The starting design is a nanobody directed against the bacterial cell division protein ZapA.

Target sequence: MKSIKIKIYNREYNIKTDADEEYIHSLASFLEQRLKENTSQVIDLNIPYPLLLAVFKIADDFFRTKTELEEFKKRAEDRSKQLVQILDDALKNGDSRSAAPSEVSKPARQPGDQQEELFK

Starting nanobody: QVQLVESGGGLVQAGGSLRLSCAASGYPFGFLRMGWYRQAPGKERELVAGIKSVDGSTYYADSVKGRFTISRDNAKNTVYLQMNSLKPEDTAVYYCAARTVNYYKTTYWGQGTQVTVSS

Here is the predicted structure of the unmutated complex.
């Protein structure tokens, strides 16, 4: 657990979390934008700490679910491309012998490594 | 799924300028770390510039410091690369990249845009 300081409007809060610091700041920015969308005025909000934690947890659940959905869509798309390629190869080469899939969309990184540093 | 659309590449004379743009969609932009890579023929792809999601911290490769400027416009979900004082060595395919600021840290790539700097 580490303490991460965030700012929403004019108030600072300390969030105890194991989550990445950049992610926590992105959540704080997301929440502030949502607050601005529901009011046209800068207001002095004192958010009770338990409410802030609950809202952060709800936002975190949303983004985890969204990320899982994106990963599922990518896997489904990759499977569809593989099937199309297999059928294309079979039709192009006739019936004498099925070709193994000749091309698969390669990730920009090695298999099993989904991280790439944009900078250190 | 994050989608990245690059534009602004082309042919330019040495000493000239270009501005590359990359519009992102499919993921909240405030949760994307954005950057530009380039790849010349027969060479490995290299990181050129990057910008963090919220605090706007930037990184530049030594070869482009002082000449290139990365910026982001959160209202337009777009990252820019201003390239000044272009050299023939800058000739490459430039790729927009986005890394999600989440547990998975997934990287997404654009299709690339050609930049050619003639002498």
């Amino acid at each position: 657990m580490k303490s991460i300081k965030i700012k929403i409007y004019n108030r600072e809060y300390n969030i105890k979390t194991d989550a990445d610091e950049e992610y926590i700041h992105s959540l704080a920015s997301f929440l502030e934008q949502r607050l601005k969308e529901n009011t046209s005025q800068v207001i002095d909000l004192n958010i009770p700490y338990p409410l802030l934690l609950a809202v952060f947890k709800i936002a975190d659940d949303f983004f985890r679910t969204k990320t899982e959905l994106e990963e599922f869509k990518k896997r489904a798309e990759d499977r569809s491309k593989q099937l199309v390629q297999i059928l294309d190869d079979a039709l192009k080469n006739g019936d004498s012998r099925s070709a193994a899939p000749s091309e698969v969309s390669k990730p920009a990184r090695q298999p099993g490594d989904q991280q790439e540093e944009l900078f250190k | 799924q994050v989608q990245l659309v690059e534009s602004g590449g082309g042919l330019v004379q040495a000493g000239g300028s270009l501005r590359l743009s990359c519009a992102a969609s499919g993921y909240p932009f405030g949760f994307l770390r954005m950057g530009w890579y380039r790849q010349a023929p027969g060479k490995e792809r290299e990181l050129v510039a990057g910008i963090k999601s919220v605090d706007g911290s930037t990184y530049y490769a030594d070869s482009v410091k002082g000449r290139f400027t990365i910026s982001r416009d959160n209202a337009k979900n777009t990252v820019y690369l201003q390239m000044n004082s272009l050299k023939p060595e800058d000739t490459a395919v430039y790729y927009c990249a986005a890394r999600t600021v989440n547990y998975y840290k997934t990287t997404y790539w654009g299709q690339g845009t050609q930049v050619t700097v003639s002498s």

Numbering runs sequentially along each chain and follows no antibody scheme. All structures, and every gain, loss or tie described here, come from computation rather than measurement.

The nanobody lies across two helical stretches of ZapA. In CDR1, F31 rests against target Y23, S26, L27, F30 and F63, while Y27 and P28 meet the second stretch. R33 forms a salt bridge with target E22, and S53 in CDR2 hydrogen-bonds to target E22 and S26. CDR3 reaches both stretches, and framework Y37 and L47 contact the target's C-terminal tail. Each step is compared with the baseline, the best design up to that point.

## Step 1: positions 26, 30 and 101

The binder changes are G to W at position 26, G to N at 30 and V to M at 101. G26 grazes target K66 and E70, the G30 backbone hydrogen-bonds to target S26, and V101 lies against target E22 and Y23. Predicted binding is reduced, and no reliable pose emerges. Replacing the glycines may crowd CDR1, but the changes cannot be separated.

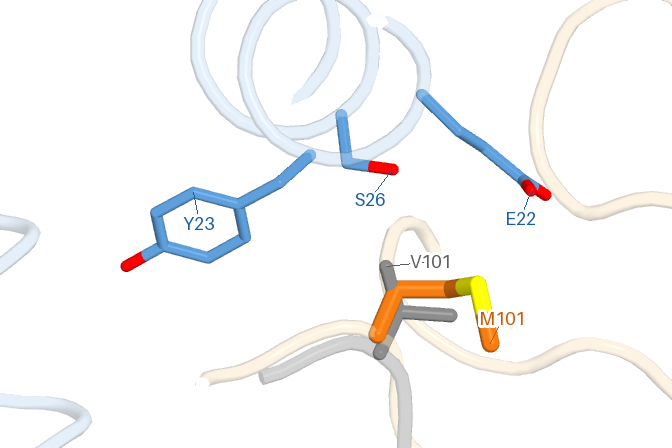
V to M at 101 near target E22, Y23 and S26, with the old side chain gray, the new one orange and target residues blue. Dashes in these pictures mark polar contacts in a single prediction; the text counts only contacts that most of the models share.

## Step 2: positions 27, 31 and 50

This step changes Y to F at position 27, F to Y at 31 and G to R at 50. Y27 hydrogen-bonds to target T67, F31 occupies the patch around target F30, and G50 skims target F119. The variant is far inferior by the score and cannot be placed confidently. An added hydroxyl may suit the largely nonpolar patch poorly, or arginine may lack room.

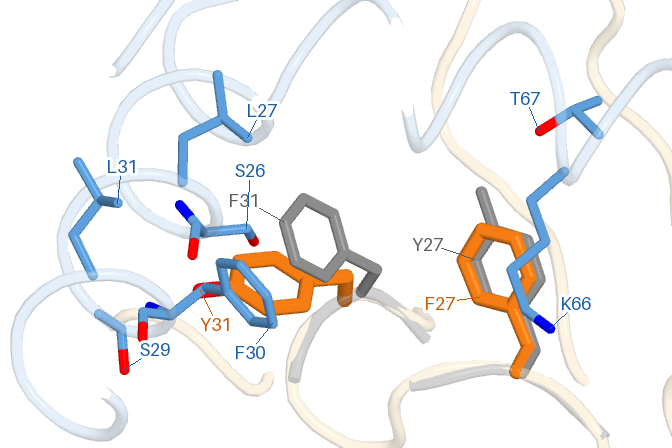
F to Y at 31 and Y to F at 27, overlaid on the baseline pose near target L27, F30 and T67.

## Step 3: positions 28, 33 and 34

P becomes V at position 28, R becomes F at 33 and M becomes L at 34. P28 contacts target F63 and K66, R33 pairs with target E22 beside F119, and M34 hardly reaches target L118. Predicted binding is greatly reduced, leaving the pose uncertain. Phenylalanine cannot form the salt bridge, which is one possible cause.

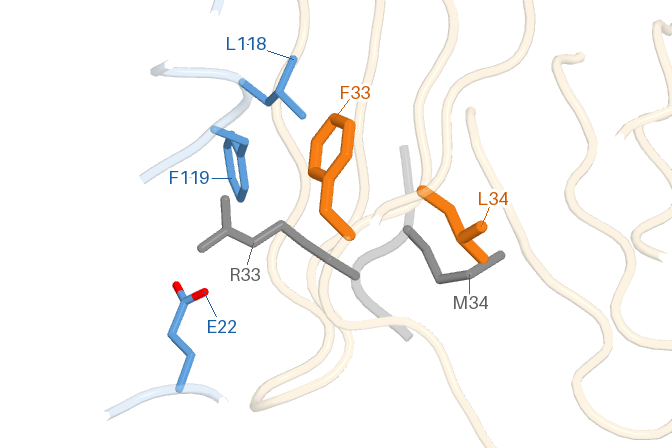
R to F at 33 and M to L at 34, with target E22, L118 and F119.

## Step 4: positions 33, 101 and 103

The changes are R to A at position 33, V to D at 101 and Y to L at 103. R33 and V101 both contact target E22, while Y103 brushes target R64. The result is far inferior by the score, with no dependable pose. Removing a positive charge and adding a negative one beside the glutamate is plausibly unfavorable.

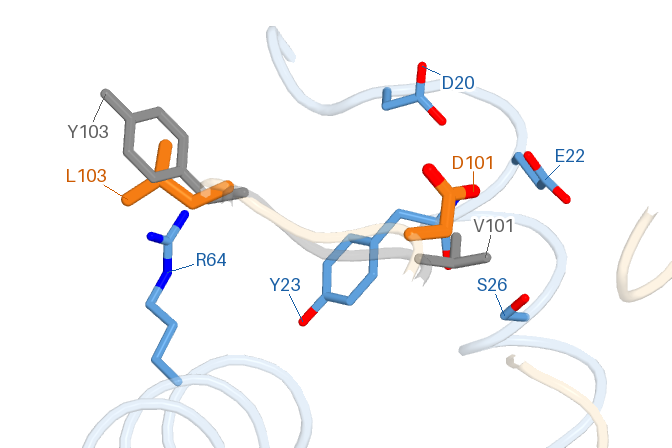
V to D at 101 and Y to L at 103, overlaid on the baseline pose near target E22, Y23 and R64.

## Step 5: positions 28, 33 and 101

Here P changes to L at position 28, R to K at 33 and V to A at 101. P28 sits against target F63 and K66, and the other two flank target E22. Predicted binding is reduced and the placement is unresolved. Keeping a positive charge at 33 is not enough in this combination, perhaps because side-chain shape matters at these sites.

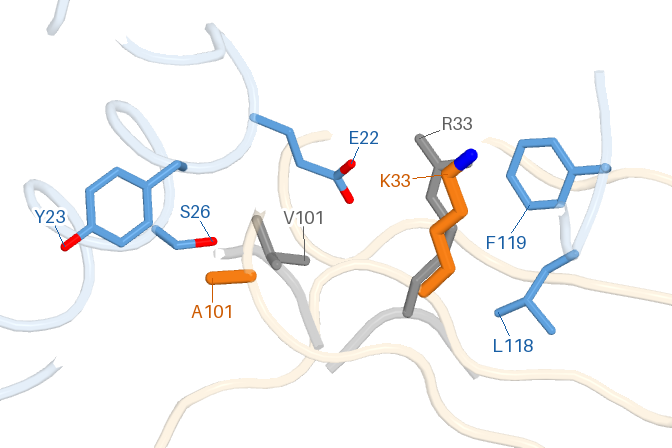
R to K at 33 and V to A at 101, overlaid on the baseline pose near target E22, Y23 and F119.

## Step 6: position 27

The single change, Y to S at position 27, replaces the residue that hydrogen-bonds to target T67. This design is far inferior by the score and has no trustworthy pose. Serine retains a hydroxyl but loses the ring, suggesting that bulk or reach matters here.

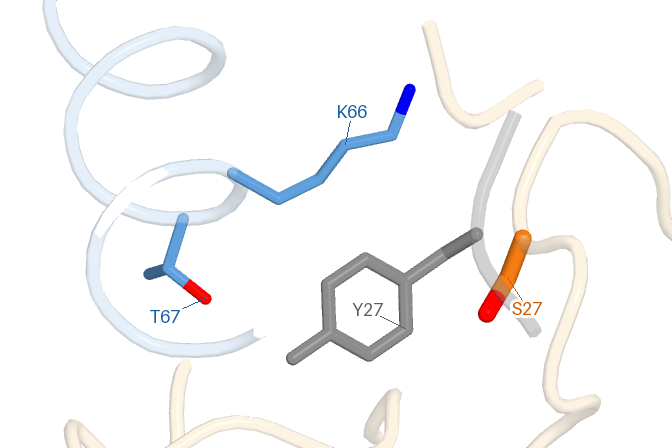
Y to S at 27, with target K66 and T67.

## Step 7: positions 31, 99 and 103

F changes to A at position 31, R to K at 99 and Y to R at 103. F31 fills the patch between the target helices, R99 contacts target L118, and Y103 lightly touches target R64. Predicted binding is reduced, without a convincing pose. Loss of the F31 ring is a likely contributor, though it is not isolated.

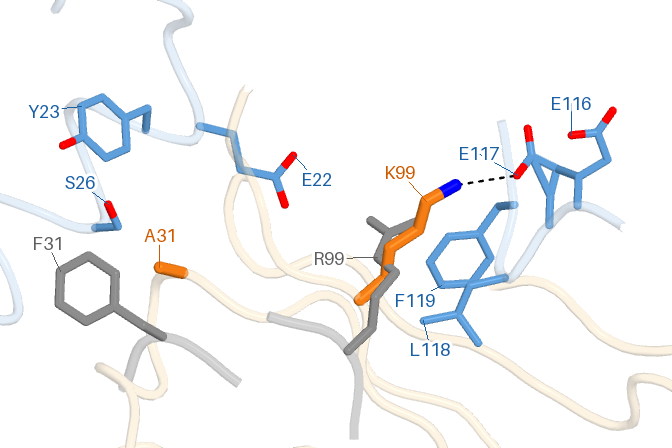
F to A at 31 and R to K at 99, with target Y23, S26, E117 and L118.

## Step 8: positions 27, 100 and 107

This step changes Y to F at position 27 and T to I at both 100 and 107. Y27 bonds to target T67, T100 has no consistent contact, and T107 skims target Q114 to E116. The variant is far superior by the score, and all three changes enter the baseline.

F27 now lies against target K66 and E70, I100 rests on target T67 and E70, and I107 stays peripheral. The binder's V2 backbone gains a hydrogen bond to target E70. The nonpolar side chains probably cover the carbon-rich parts of these polar helix residues, although individual credit cannot be assigned from this step.

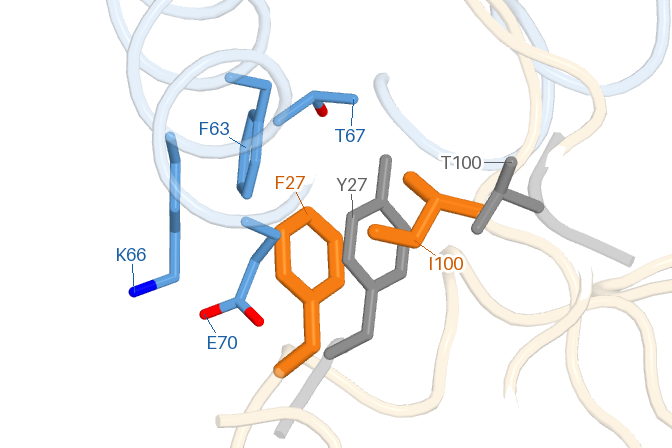
Y to F at 27 and T to I at 100, with target F63, K66, T67 and E70.

## Step 9: positions 101, 105 and 107

V becomes L at position 101, K becomes Y at 105 and I becomes L at 107. V101 contacts target E22 and Y23, K105 grazes target K120, and I107 grazes target K74 and E116. Predicted binding is reduced. L101 keeps the same partners, Y105 and L107 reach target Q115 and L118, and binder S53 loses packing against target E22. Extra contact with the tail apparently brings no net benefit.

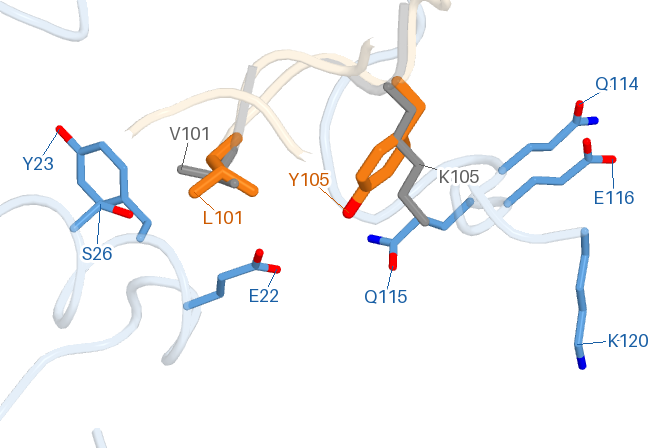
V to L at 101 and K to Y at 105, with target E22, Y23, Q115 and K120.

## Step 10: position 53

S changes to V at position 53, where serine hydrogen-bonds to target E22 and S26. The variant is inferior by the score. V53 makes no lasting target contact, consistent with a site that needs a small hydrogen-bonding side chain.

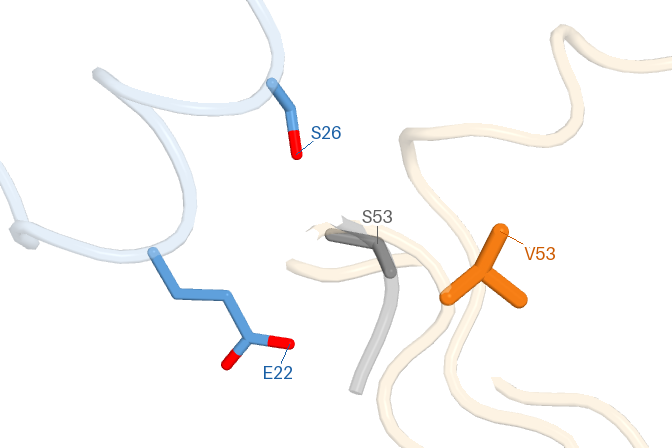
S to V at 53, with target E22 and S26.

## Step 11: position 57

The change is S to T at position 57, which has no regular target partner. Predicted binding is essentially unchanged, so serine stays. T57 just reaches target F119, and binder Y37 gains a hydrogen bond to the target L118 backbone. The added methyl seems too peripheral to matter.

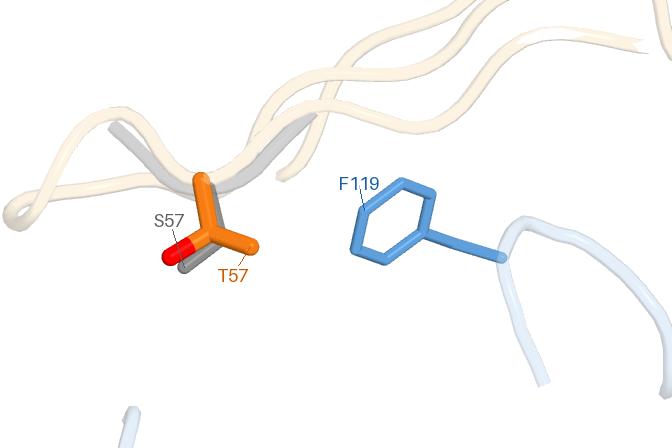
S to T at 57, with target F119.

## Step 12: positions 102, 104 and 106

N changes to S at position 102, Y to R at 104 and T to V at 106. In the baseline, N102 contacts target Y23, Y104 covers target T67, E68 and E71, and T106 hydrogen-bonds to target E71 and touches K74. The design is inferior by the score.

S102 keeps its contact, while R104 forms salt bridges with target D20 and E117. V106 cannot hydrogen-bond through its side chain, and binder I100 leaves target E70. The new charge pairs may not offset this weaker hold on the helix.

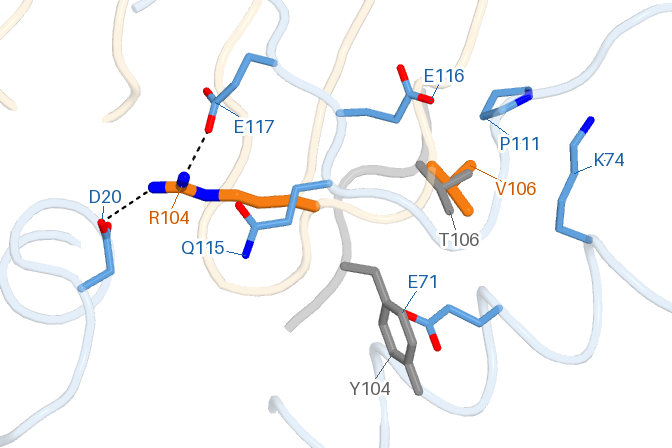
Y to R at 104 and T to V at 106, with target D20, E71, K74 and E117.

## Step 13: position 54

V becomes I at position 54, which rests on target H25 and S26. The two designs are about level by the score, and valine is retained. I54 also reaches target S29, but this polar edge presumably offers little reward for more nonpolar bulk.

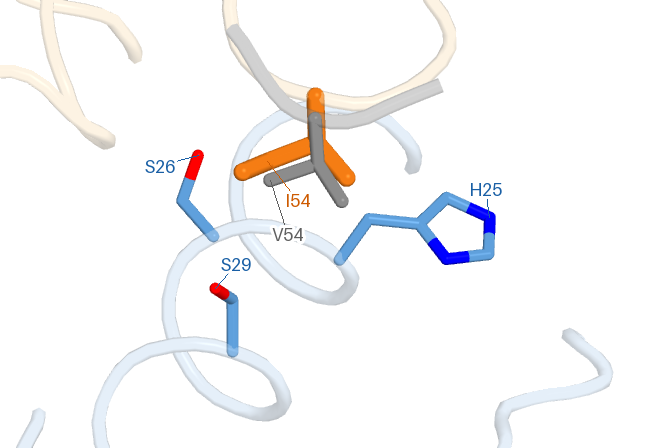
V to I at 54, with target H25, S26 and S29.

## Step 14: positions 99, 104 and 108

The changes are R to K at position 99, Y to W at 104 and Y to R at 108. R99 contacts target F119, Y104 covers target T67, E68 and E71, and Y108 hydrogen-bonds to target E71 and touches K74. Predicted binding is reduced.

K99 and R108 form salt bridges with target E117 and E71 respectively, but W104 only brushes target E22. Binder P28, I100 and T106 all lose some helix packing, which may outweigh the added charge pairs.

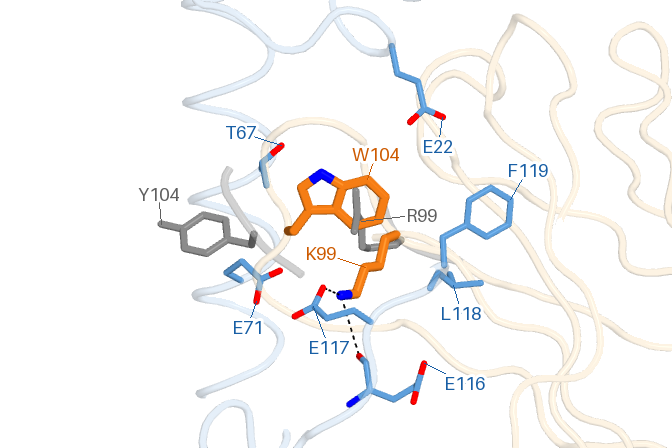
Y to W at 104 and R to K at 99, with target E22, T67, E71 and E117.

## Step 15: positions 28, 101 and 105

P changes to L at position 28, V to T at 101 and K to R at 105. P28 contacts target F63 and K66, V101 contacts target E22 and Y23, and K105 skims target K120. The variant is far inferior by the score, with no credible pose. Proline may hold CDR1 in shape, but it is only ever replaced alongside other residues.

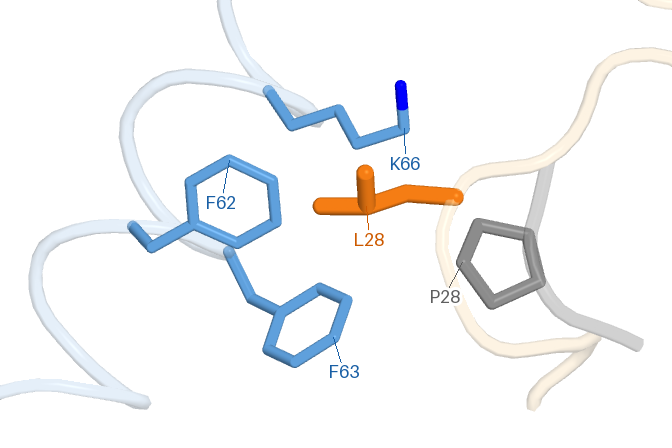
P to L at 28, overlaid on the baseline pose near target F62, F63 and K66.

## Step 16: position 31

F becomes N at position 31, whose ring contacts target Y23, S26, L27, F30 and F63. Predicted binding is sharply reduced. N31 hydrogen-bonds to target S26 and touches F63, but leaves the rest of the patch. Binder G30 and S53 also lose their bonds to target S26, suggesting that the ring both buries nonpolar surface and positions its neighbors.

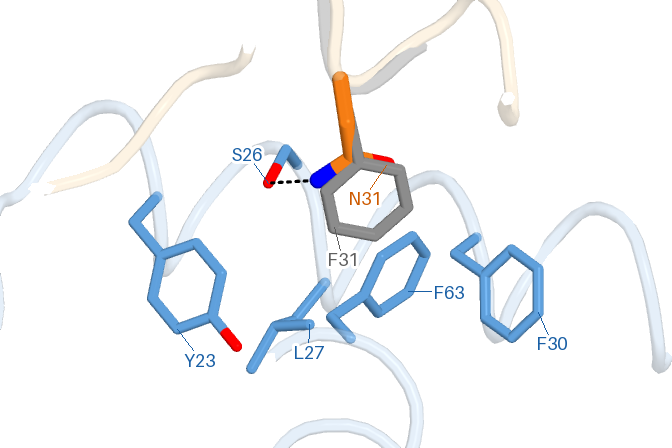
F to N at 31, with target Y23, S26, L27, F30 and F63.

## Step 17: position 107

I changes back to T at position 107, where isoleucine only grazes target K74 and E116. The reversion is inferior by the score, so isoleucine does contribute to the baseline. T107 still brushes target K74, and binder Y37 gains a hydrogen bond to the target E117 backbone. These contacts do not explain the loss.

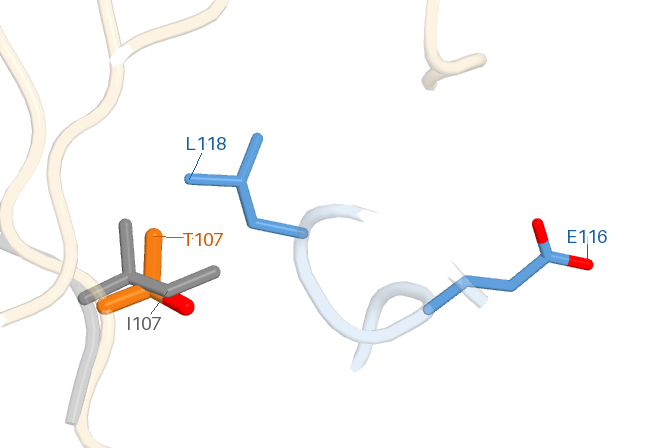
I to T at 107, with target E116 and L118.

## Step 18: position 104

Y changes to G at position 104, removing a ring that lies on target T67, E68 and E71. Predicted binding is improved, and the change is kept.

G104 makes only faint contact, but binder Y103 now reaches target D60, and the backbones of K105 and T106 hydrogen-bond to target E71. Glycine probably lets CDR3 settle closer to the helix, which would also fit the poorer designs carrying bulky R or W here.

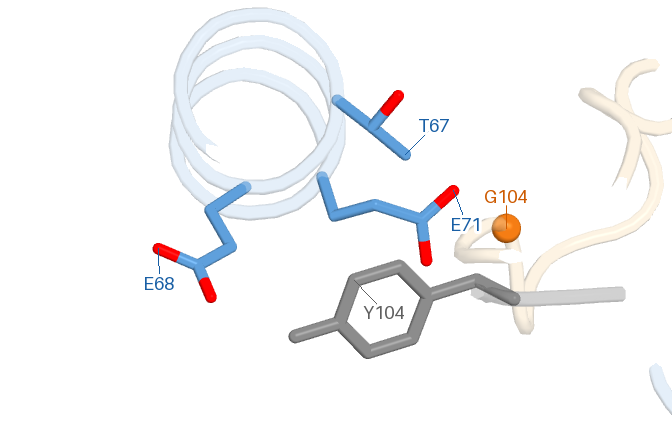
Y to G at 104, with target T67, E68 and E71.

## The final design

The best design carries Y to F at 27, T to I at 100, Y to G at 104 and T to I at 107. It is far superior to the start by the score, and its interface is predicted with confidence.

Final nanobody: QVQLVESGGGLVQAGGSLRLSCAASGFPFGFLRMGWYRQAPGKERELVAGIKSVDGSTYYADSVKGRFTISRDNAKNTVYLQMNSLKPEDTAVYYCAARIVNYGKTIYWGQGTQVTVSS

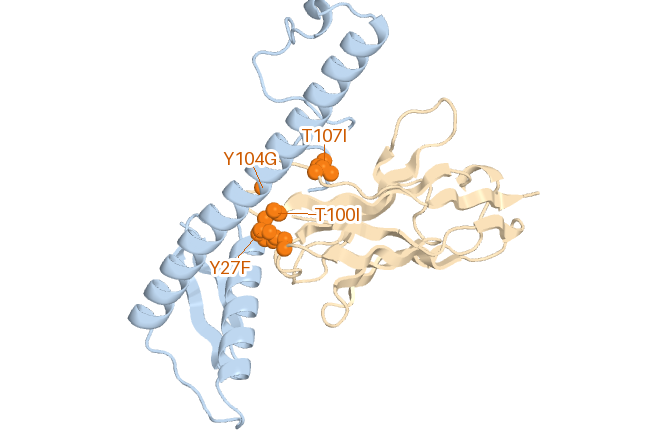
The whole final complex, with the target pale blue, the binder pale orange and the side chains that differ from the start as orange spheres.

## What ZapA wants from a binder

The predictions favor phenylalanine at binder position 31, against target Y23, L27, F30 and F63, and a small hydrogen-bonding residue at 53, facing target E22 and S26. They favor a ring at 27, glycine at 104 and isoleucine at 107. F27 and I100 cover the helix around target K66, T67 and E70, though their separate benefits are untested.

P28, R33 with its salt bridge to target E22, V101, and the T106 and Y108 hydroxyls facing target E71 also appear worth keeping, on the weaker evidence of combined changes. Small enlargements at 54 and 57 make little predicted difference. The predictions argue against small polar replacements for the rings at 27 and 31, bulk at 104, and trading helix packing for salt bridges or contacts with the tail.